The target is a BLUF domain-containing protein from an unclassified Novosphingobium.

Target sequence: MRSVIYASTATRLLDPTEQMALEAQSEGRNAMLGLTGLLLYNGHCFLQLLEGDADPLQTVMASIARDSRHRAITILRNEPCAAAECPGWAMRLLVTPLARTGSMDRFVRELPMTMALATRQMFAGFVALQHAPHV

Starting nanobody, numbered sequentially along the chain: QVQLVESGGGLVQPGGSLRLSCAASGFTISRYLMSWVRQAPGEGFEWVSSIFLFDKTYDGDSAKGRFTTSRDDAKNTLYLQMSNLQPEDTGVYYCATGGVVGHVERFDSWGQGTQVTVSS

Backbone model:
């Protein structure tokens, strides 16, 4: 199986109804295709992990490539993997406050225990970058 | 600094072929959705094709069956192989990135373009 991570820029702010629709659509599609994953949204950017076989992944990535809700899609990982890091998660959408500090500990506790350290660090780093209003 | 430099354009007869190149620097093209876009004289921009993860290509109506998009990751270069060219294919061809398939208004990094002229 393969592990893919990408980051992208949202083209506009998604309201909670749109966030729910995005999660439901992604979860349903991934479940039918045997994919697992995690989608992080902070109001400006997306970071997504997708895991599964190459052909299902290509199908989902083709849909992602056409999705006008984001742009500037950057592949951060595309590699073979032995096991899913998010088993049983067809897709989870995690939404983080943009300027909220202290949310890191809560966010880390919500991640699967099966997630590799490098993956945890990447997702935690994404949250940290978005919450710090420093000069 | 991000740079995209197109080359390989020129004058060709109808039914002819050309191979366009787009040399990229300042970023790794294999990590991005890369696209070809063209502009005919007096017209707006037309999305031609894109290539993305798993070497999956996406073709606009003008490209289907005639154009093949590829990349060479070692050379950090995007290619467009054009065949059976017709006068309506005349225009300036650009490589671009930063957007999604089919939405030229979303691309934020563009090359300067290379001229393709199809004329007998």
């Amino acid at each position: 199986m393969r592990s893919v991570i990408y980051a992208s820029t949202a083209t506009r702010l998604l309201d909670p109804t749109e966030q729910m629709a995005l999660e439901a659509q992604s979860e349903g599609r991934n479940a039918m295709l045997g994919l697992t994953g995690l989608l992080l949204y902070n109001g400006h950017c997306f970071l997504q992990l997708l895991e599964g076989d190459a052909d299902p992944l290509q199908t989902v990535m083709a849909s992602i490539a056409r999705d006008s809700r984001h742009r500037a899609i950057t592949i951060l990982r595309n590699e073979p993997c032995a096991a899913a890091e998010c088993p049983g998660w067809a897709m989870r959408l995690l939404v983080t406050p943009l300027a909220r500090t202290g949310s890191m500990d809560r966010f880390v506790r919500e991640l699967p225990m099966t997630m590799a350290l490098a993956t945890r660090q990447m997702f935690a780093g994404f949250v940290a970058l978005q919450h710090a209003p420093h000069v | 600094q991000v740079q995209l430099v197109e080359s390989g354009g020129g004058l060709v007869q109808p039914g002819g072929s050309l191979r366009l190149s787009c040399a990229a620097s300042g970023f790794t093209i294999s990590r991005y959705l890369m696209s070809w876009v063209r502009q005919a004289p007096g017209e707006g921009f037309e999305w031609v094709s894109s290539i993305f993860l798993f070497d999956k290509t996406y073709d606009g109506d003008s490209a289907k069956g005639r154009f093949t998009t590829s990349r060479d990751d070692a050379k950090n270069t995007l290619y467009l192989q054009m065949s059976n060219l017709q006068p309506e294919d005349t225009g300036v061809y650009y490589c671009a990135t930063g957007g999604v398939v089919g939405h030229v208004e979303r691309f934020d990094s563009w090359g300067q373009g290379t001229q393709v002229t199809v004329s007998s």

All structures and binding effects here are computed, not measured.

In the nanobody's CDR3, V100 rests against the target's A65 and H70. True or false: V100G would outperform the parent, the best design so far? False, the two are predicted to tie, so the parent stays. Glycine only grazes A65 and R71, but neighboring G98 and G99 gain backbone hydrogen bonds to the target, which may offset the lost packing.

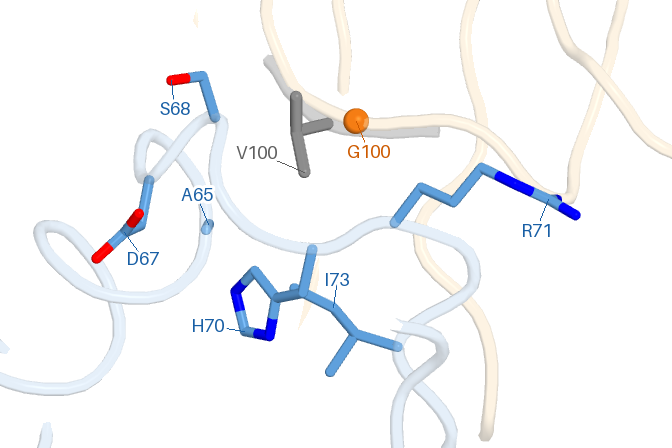
V100G near target A65, H70 and R71, with the old side chain gray, the new one orange and the target blue. Here and below, any dashes link polar atoms that lie close in one sampled model; the description keeps to bonds found in a majority of the models.

K56, in CDR2, lies against target Q58. Is binding tighter, looser or the same with K56Y? Looser, by prediction. Tyrosine reaches both Q58 and A62, and some contacts form elsewhere, but L33 and V100 lose A65, and G98 loses its backbone bond to A72. The ring may nudge the nanobody out of register.

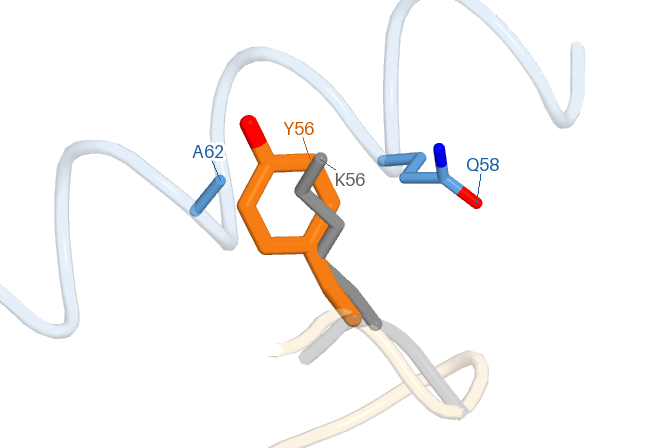
K56Y beside target Q58 and A62.

CDR1's L33 touches target A65. Should L33P be avoided? Yes, predicted binding drops sharply, and no reliable pose emerges. Proline restricts the backbone and lacks an amide hydrogen, so it may distort the base of the loop.

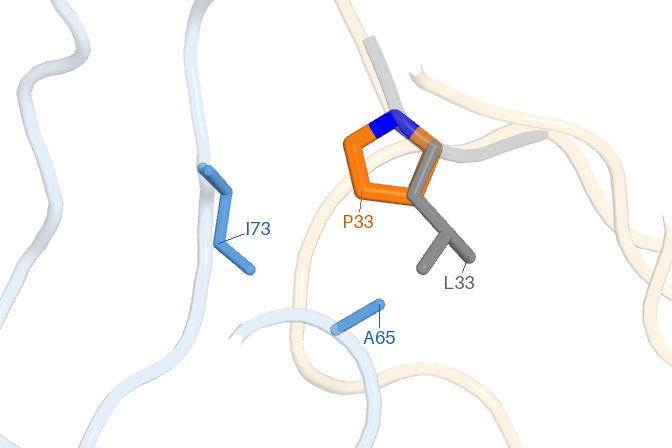
L33P overlaid on the parent's pose, near target A65 and I73.

L53, in CDR2, nestles among target V4, M61, I75 and N78. Does L53K disrupt the association? Yes, severely in the prediction, which leaves the pose uncertain. Burying a charge in this mostly hydrophobic patch is probably costly.

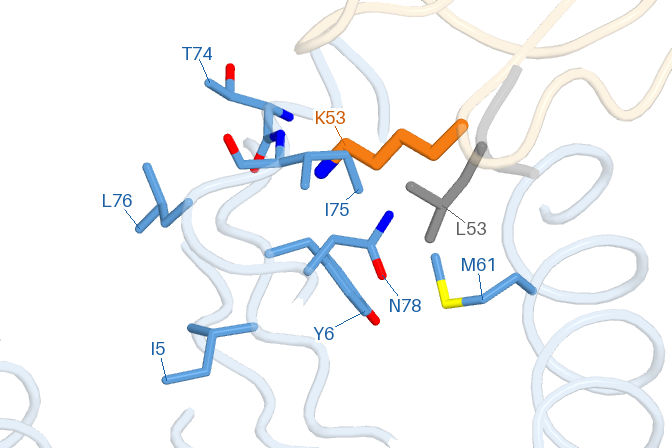
L53K overlaid on the parent's pose, near target M61, I75 and N78.

CDR2's F52 covers target M61, A65, I73 and I75, while K56 meets Q58, Y58 meets A62, and CDR3's G99 skims R71 and A72. After F52W/K56R/Y58S/G99D, how well does the nanobody bind? Far less well, by prediction, with no dependable pose. Tryptophan could crowd the hydrophobic patch and serine gives up a ring, but no single mutation can be blamed.

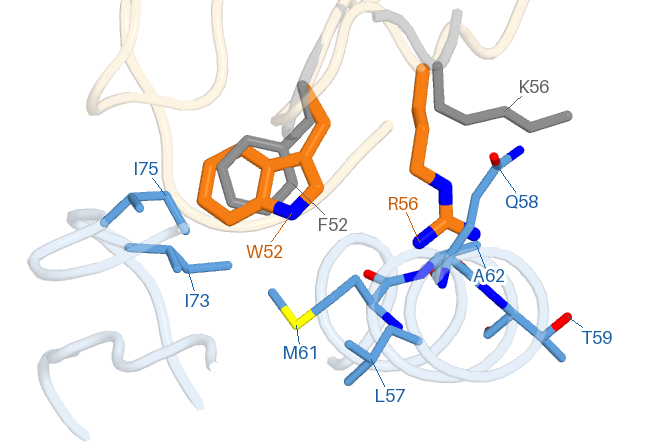
F52W and K56R overlaid on the parent's pose, near target Q58, M61, I73 and I75.

Y58 leans on target A62, and CDR3's H103 just brushes S68. Would the nanobody bind better or worse after Y58L/H103L? Much worse, the prediction suggests, and the modelled placement is unreliable. Leucine may be a poor stand-in for a flat ring against the target's helix, though H103L could equally be responsible.

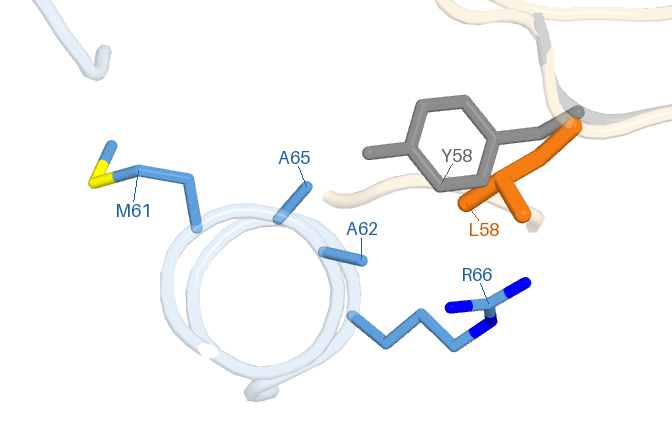
Y58L overlaid on the parent's pose, near target A62, A65 and R66.

CDR1's Y32 sits against target T74. True or false: Y32H would outperform the parent? True, it is predicted to bind better, and it becomes the new parent. Histidine keeps the T74 contact, while K56 slips off Q58. A smaller polar ring may suit this spot beside a threonine, but the contacts don't explain the gain.

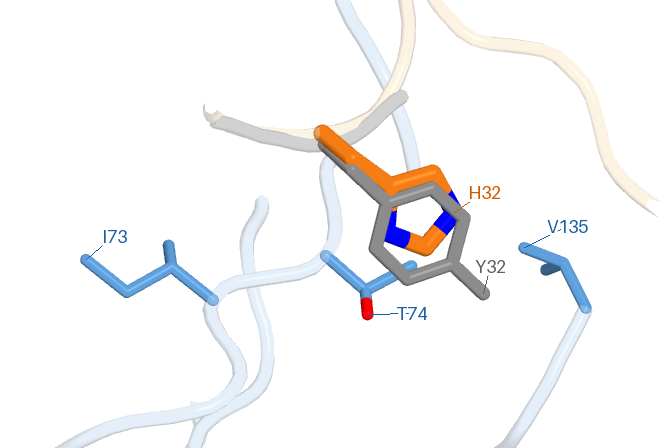
Y32H beside target I73 and T74.

In this parent, CDR3's R106 touches target T11 and makes a backbone hydrogen bond to R71. What is the verdict on R106L: tighter, looser or the same? Far looser, according to the prediction, with no convincing pose. Leucine could in principle keep the backbone bond, so the cause is unclear.

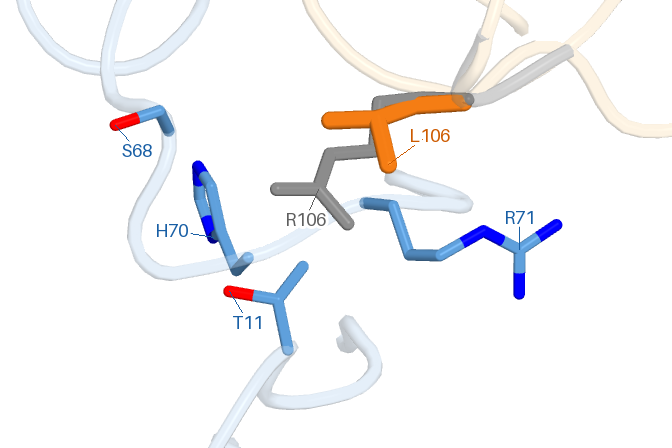
R106L overlaid on the parent's pose, near target T11, S68 and R71.

CDR1's R31 forms a backbone-to-backbone hydrogen bond with target I75. Should R31N be avoided? Not necessarily: it is predicted to be neutral, and the parent stays. Asparagine keeps the bond and also rests against I75. A main-chain interaction plausibly cares little which of these side chains is attached.

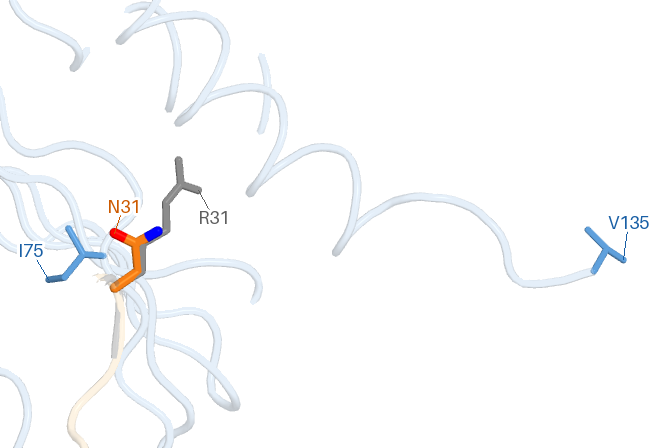
R31N near target I75 and V135.

F52 and L53 cover the target's hydrophobic patch around M61 and I75, R106 contacts T11 and R71, and CDR3's D108 forms a salt bridge with R71. Does F52H/L53F/R106L/D108S disrupt the association? Yes, the prediction is far worse and offers no trustworthy pose. The variant reshapes the hydrophobic contact, removes the salt bridge and includes a mutation that already fares badly alone, so several causes are plausible.

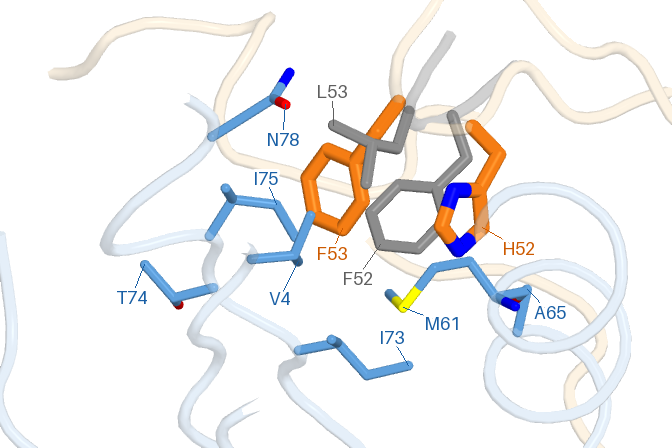
F52H and L53F overlaid on the parent's pose, near target V4, M61, I73 and I75.

Y58 contacts target A62, and CDR3's G98 hydrogen-bonds through its backbone to R71 and A72. How well does the nanobody bind after Y58R/G98L? It is expected to bind much less well, and its position cannot be pinned down. Arginine might be repelled by target R66, or leucine might not fit where glycine brings the backbones together.

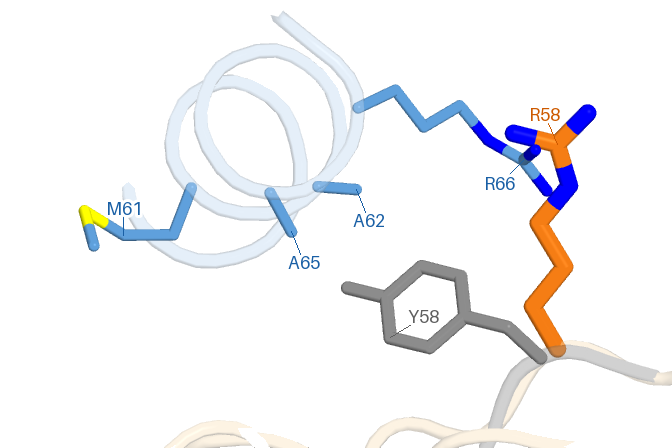
Y58R overlaid on the parent's pose, near target A62, A65 and R66.

Y58 still sits on target A62, and H103 lies at the fringe of S68. Would the nanobody bind better or worse after Y58F/H103R? Better, the prediction says, and both mutations carry forward. F58 spreads across A62, A65 and R66, while R103 remains peripheral. F54 gains a backbone hydrogen bond to Q58 and K56 reaches A62, though L33 loosens from A65. A ring without its hydroxyl may sit more snugly on the helix, but neither mutation is tested alone.

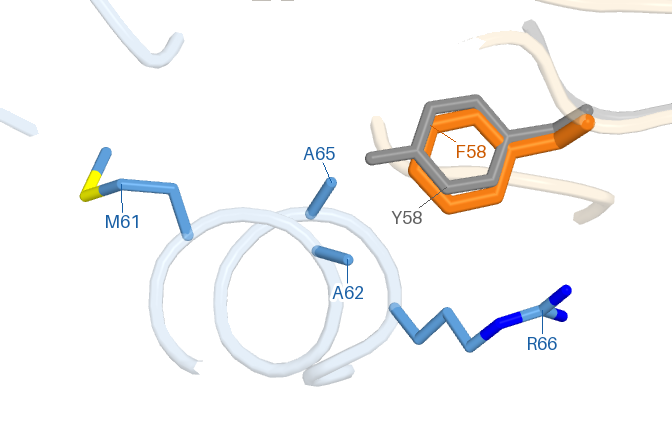
Y58F beside target A62, A65 and R66.

H32 touches target T74, L53 sits in the hydrophobic patch, G99 skims R71 and A72, and V100 meets A65 and H70. True or false: H32Y/L53F/G99A/V100G would outperform the parent? False, it is expected to fall far short, with no credible pose. It undoes the helpful histidine and may overfill the patch, although the effects cannot be separated.

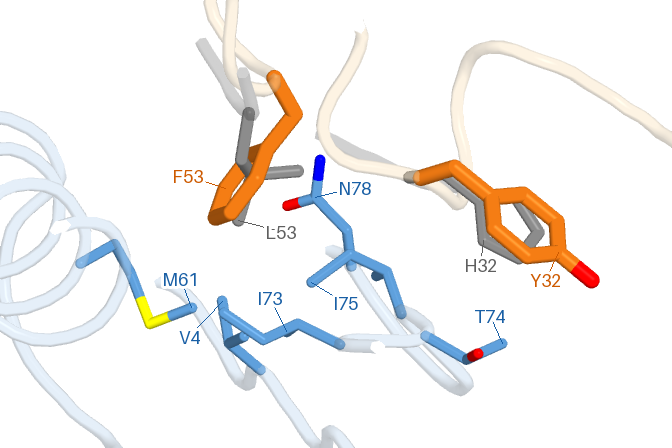
L53F and H32Y overlaid on the parent's pose, near target M61, T74 and I75.

CDR1's T28 has no lasting target contact, R31 bonds to the backbone of target I75, L33 now only grazes A65 and I73, and R106 touches T11. Tighter, looser or the same with T28P/R31N/L33V/R106L? Tighter, in the prediction, and this variant becomes the parent. P28 stays clear of the target, N31 keeps the backbone bond, and V33 remains marginal. L106 contacts T11 and S68, with a backbone bond to R71. R103 now hydrogen-bonds to S68 and V100 reaches D67, while F58 loses A65. CDR3 may be settling more closely against the target's loop. No one mutation earns the credit, and since R106L fares badly alone in an earlier parent, its effect seems to depend on context.

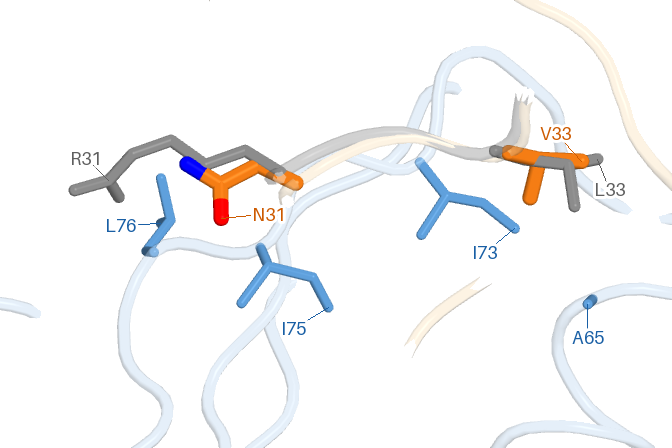
R31N and L33V near target A65, I73 and I75.

N31 lies against target I75 and bonds to its backbone. Should the reversion N31R be avoided? Not necessarily, since predicted binding is about unchanged, and the parent keeps N31. Arginine makes the same contacts, again suggesting that the main chain does the work.

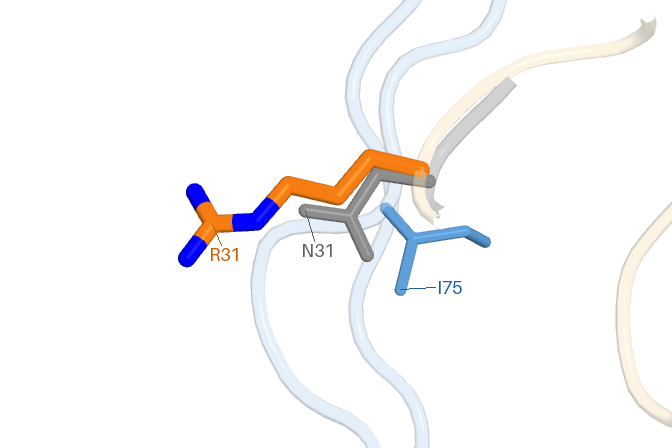
N31R beside target I75.

N31 pairs with target I75, F52 covers the hydrophobic patch, V100 touches A65, D67 and H70, and CDR3's V101 contacts A65 and R66, with a backbone bond to A65. Does N31R/F52L/V100G/V101P disrupt the association? Yes, predicted binding falls steeply and the pose is unresolved. N31R and V100G have each been neutral alone, so suspicion falls on F52L, which shrinks a central side chain, and V101P, which may break the backbone bond.

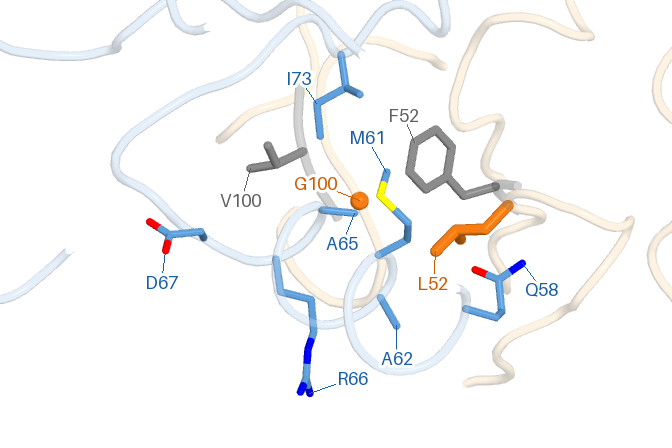
F52L and V100G overlaid on the parent's pose, near target M61, A65, D67 and I73.

The best design overall carries T28P/R31N/Y32H/L33V/Y58F/H103R/R106L. It is predicted to bind far better than the starting nanobody, with a confidently modelled interface.

Final sequence: QVQLVESGGGLVQPGGSLRLSCAASGFPISNHVMSWVRQAPGEGFEWVSSIFLFDKTFDGDSAKGRFTTSRDDAKNTLYLQMSNLQPEDTGVYYCATGGVVGRVELFDSWGQGTQVTVSS

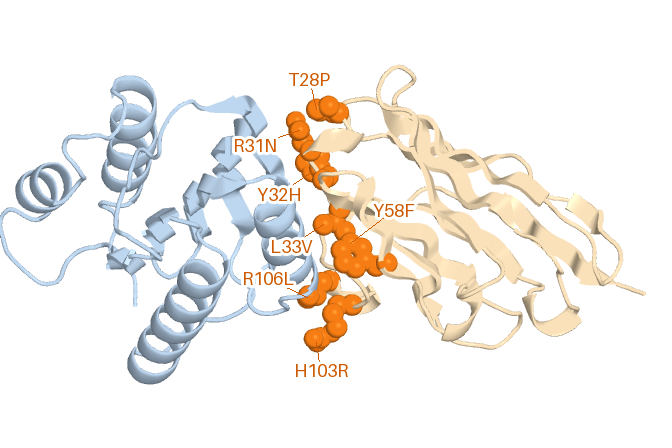
The final complex, with the target pale blue, the nanobody pale orange and side chains that differ from the start as orange spheres.

For this target, the predictions favor a hydrophobic CDR2: F52 and L53 on the patch around target M61 and I75, and F54 on L57 and Q58. Lysine is preferred to tyrosine at binder position 56. Position 58 seems to want an aromatic ring against target A62 and R66, though it only ever changes alongside other positions.

Around that core, the predictions favor backbone hydrogen bonds from binder position 31 to target I75, G98 to R71 and A72, and V101 to A65, along with D108's salt bridge to R71. Position 31 accepts arginine or asparagine. Position 32 does better with histidine, which in the final design touches target T74 and bonds to the backbone of I73. R103 and L106 suit the loop around target S68, at least in the final combination.

The clearest things to avoid are lysine at binder position 53 and proline at 33. Every variant that alters F52, L53, G98, G99, V101 or D108 is predicted to bind far worse, so these are best left alone, although most are tested only in combination.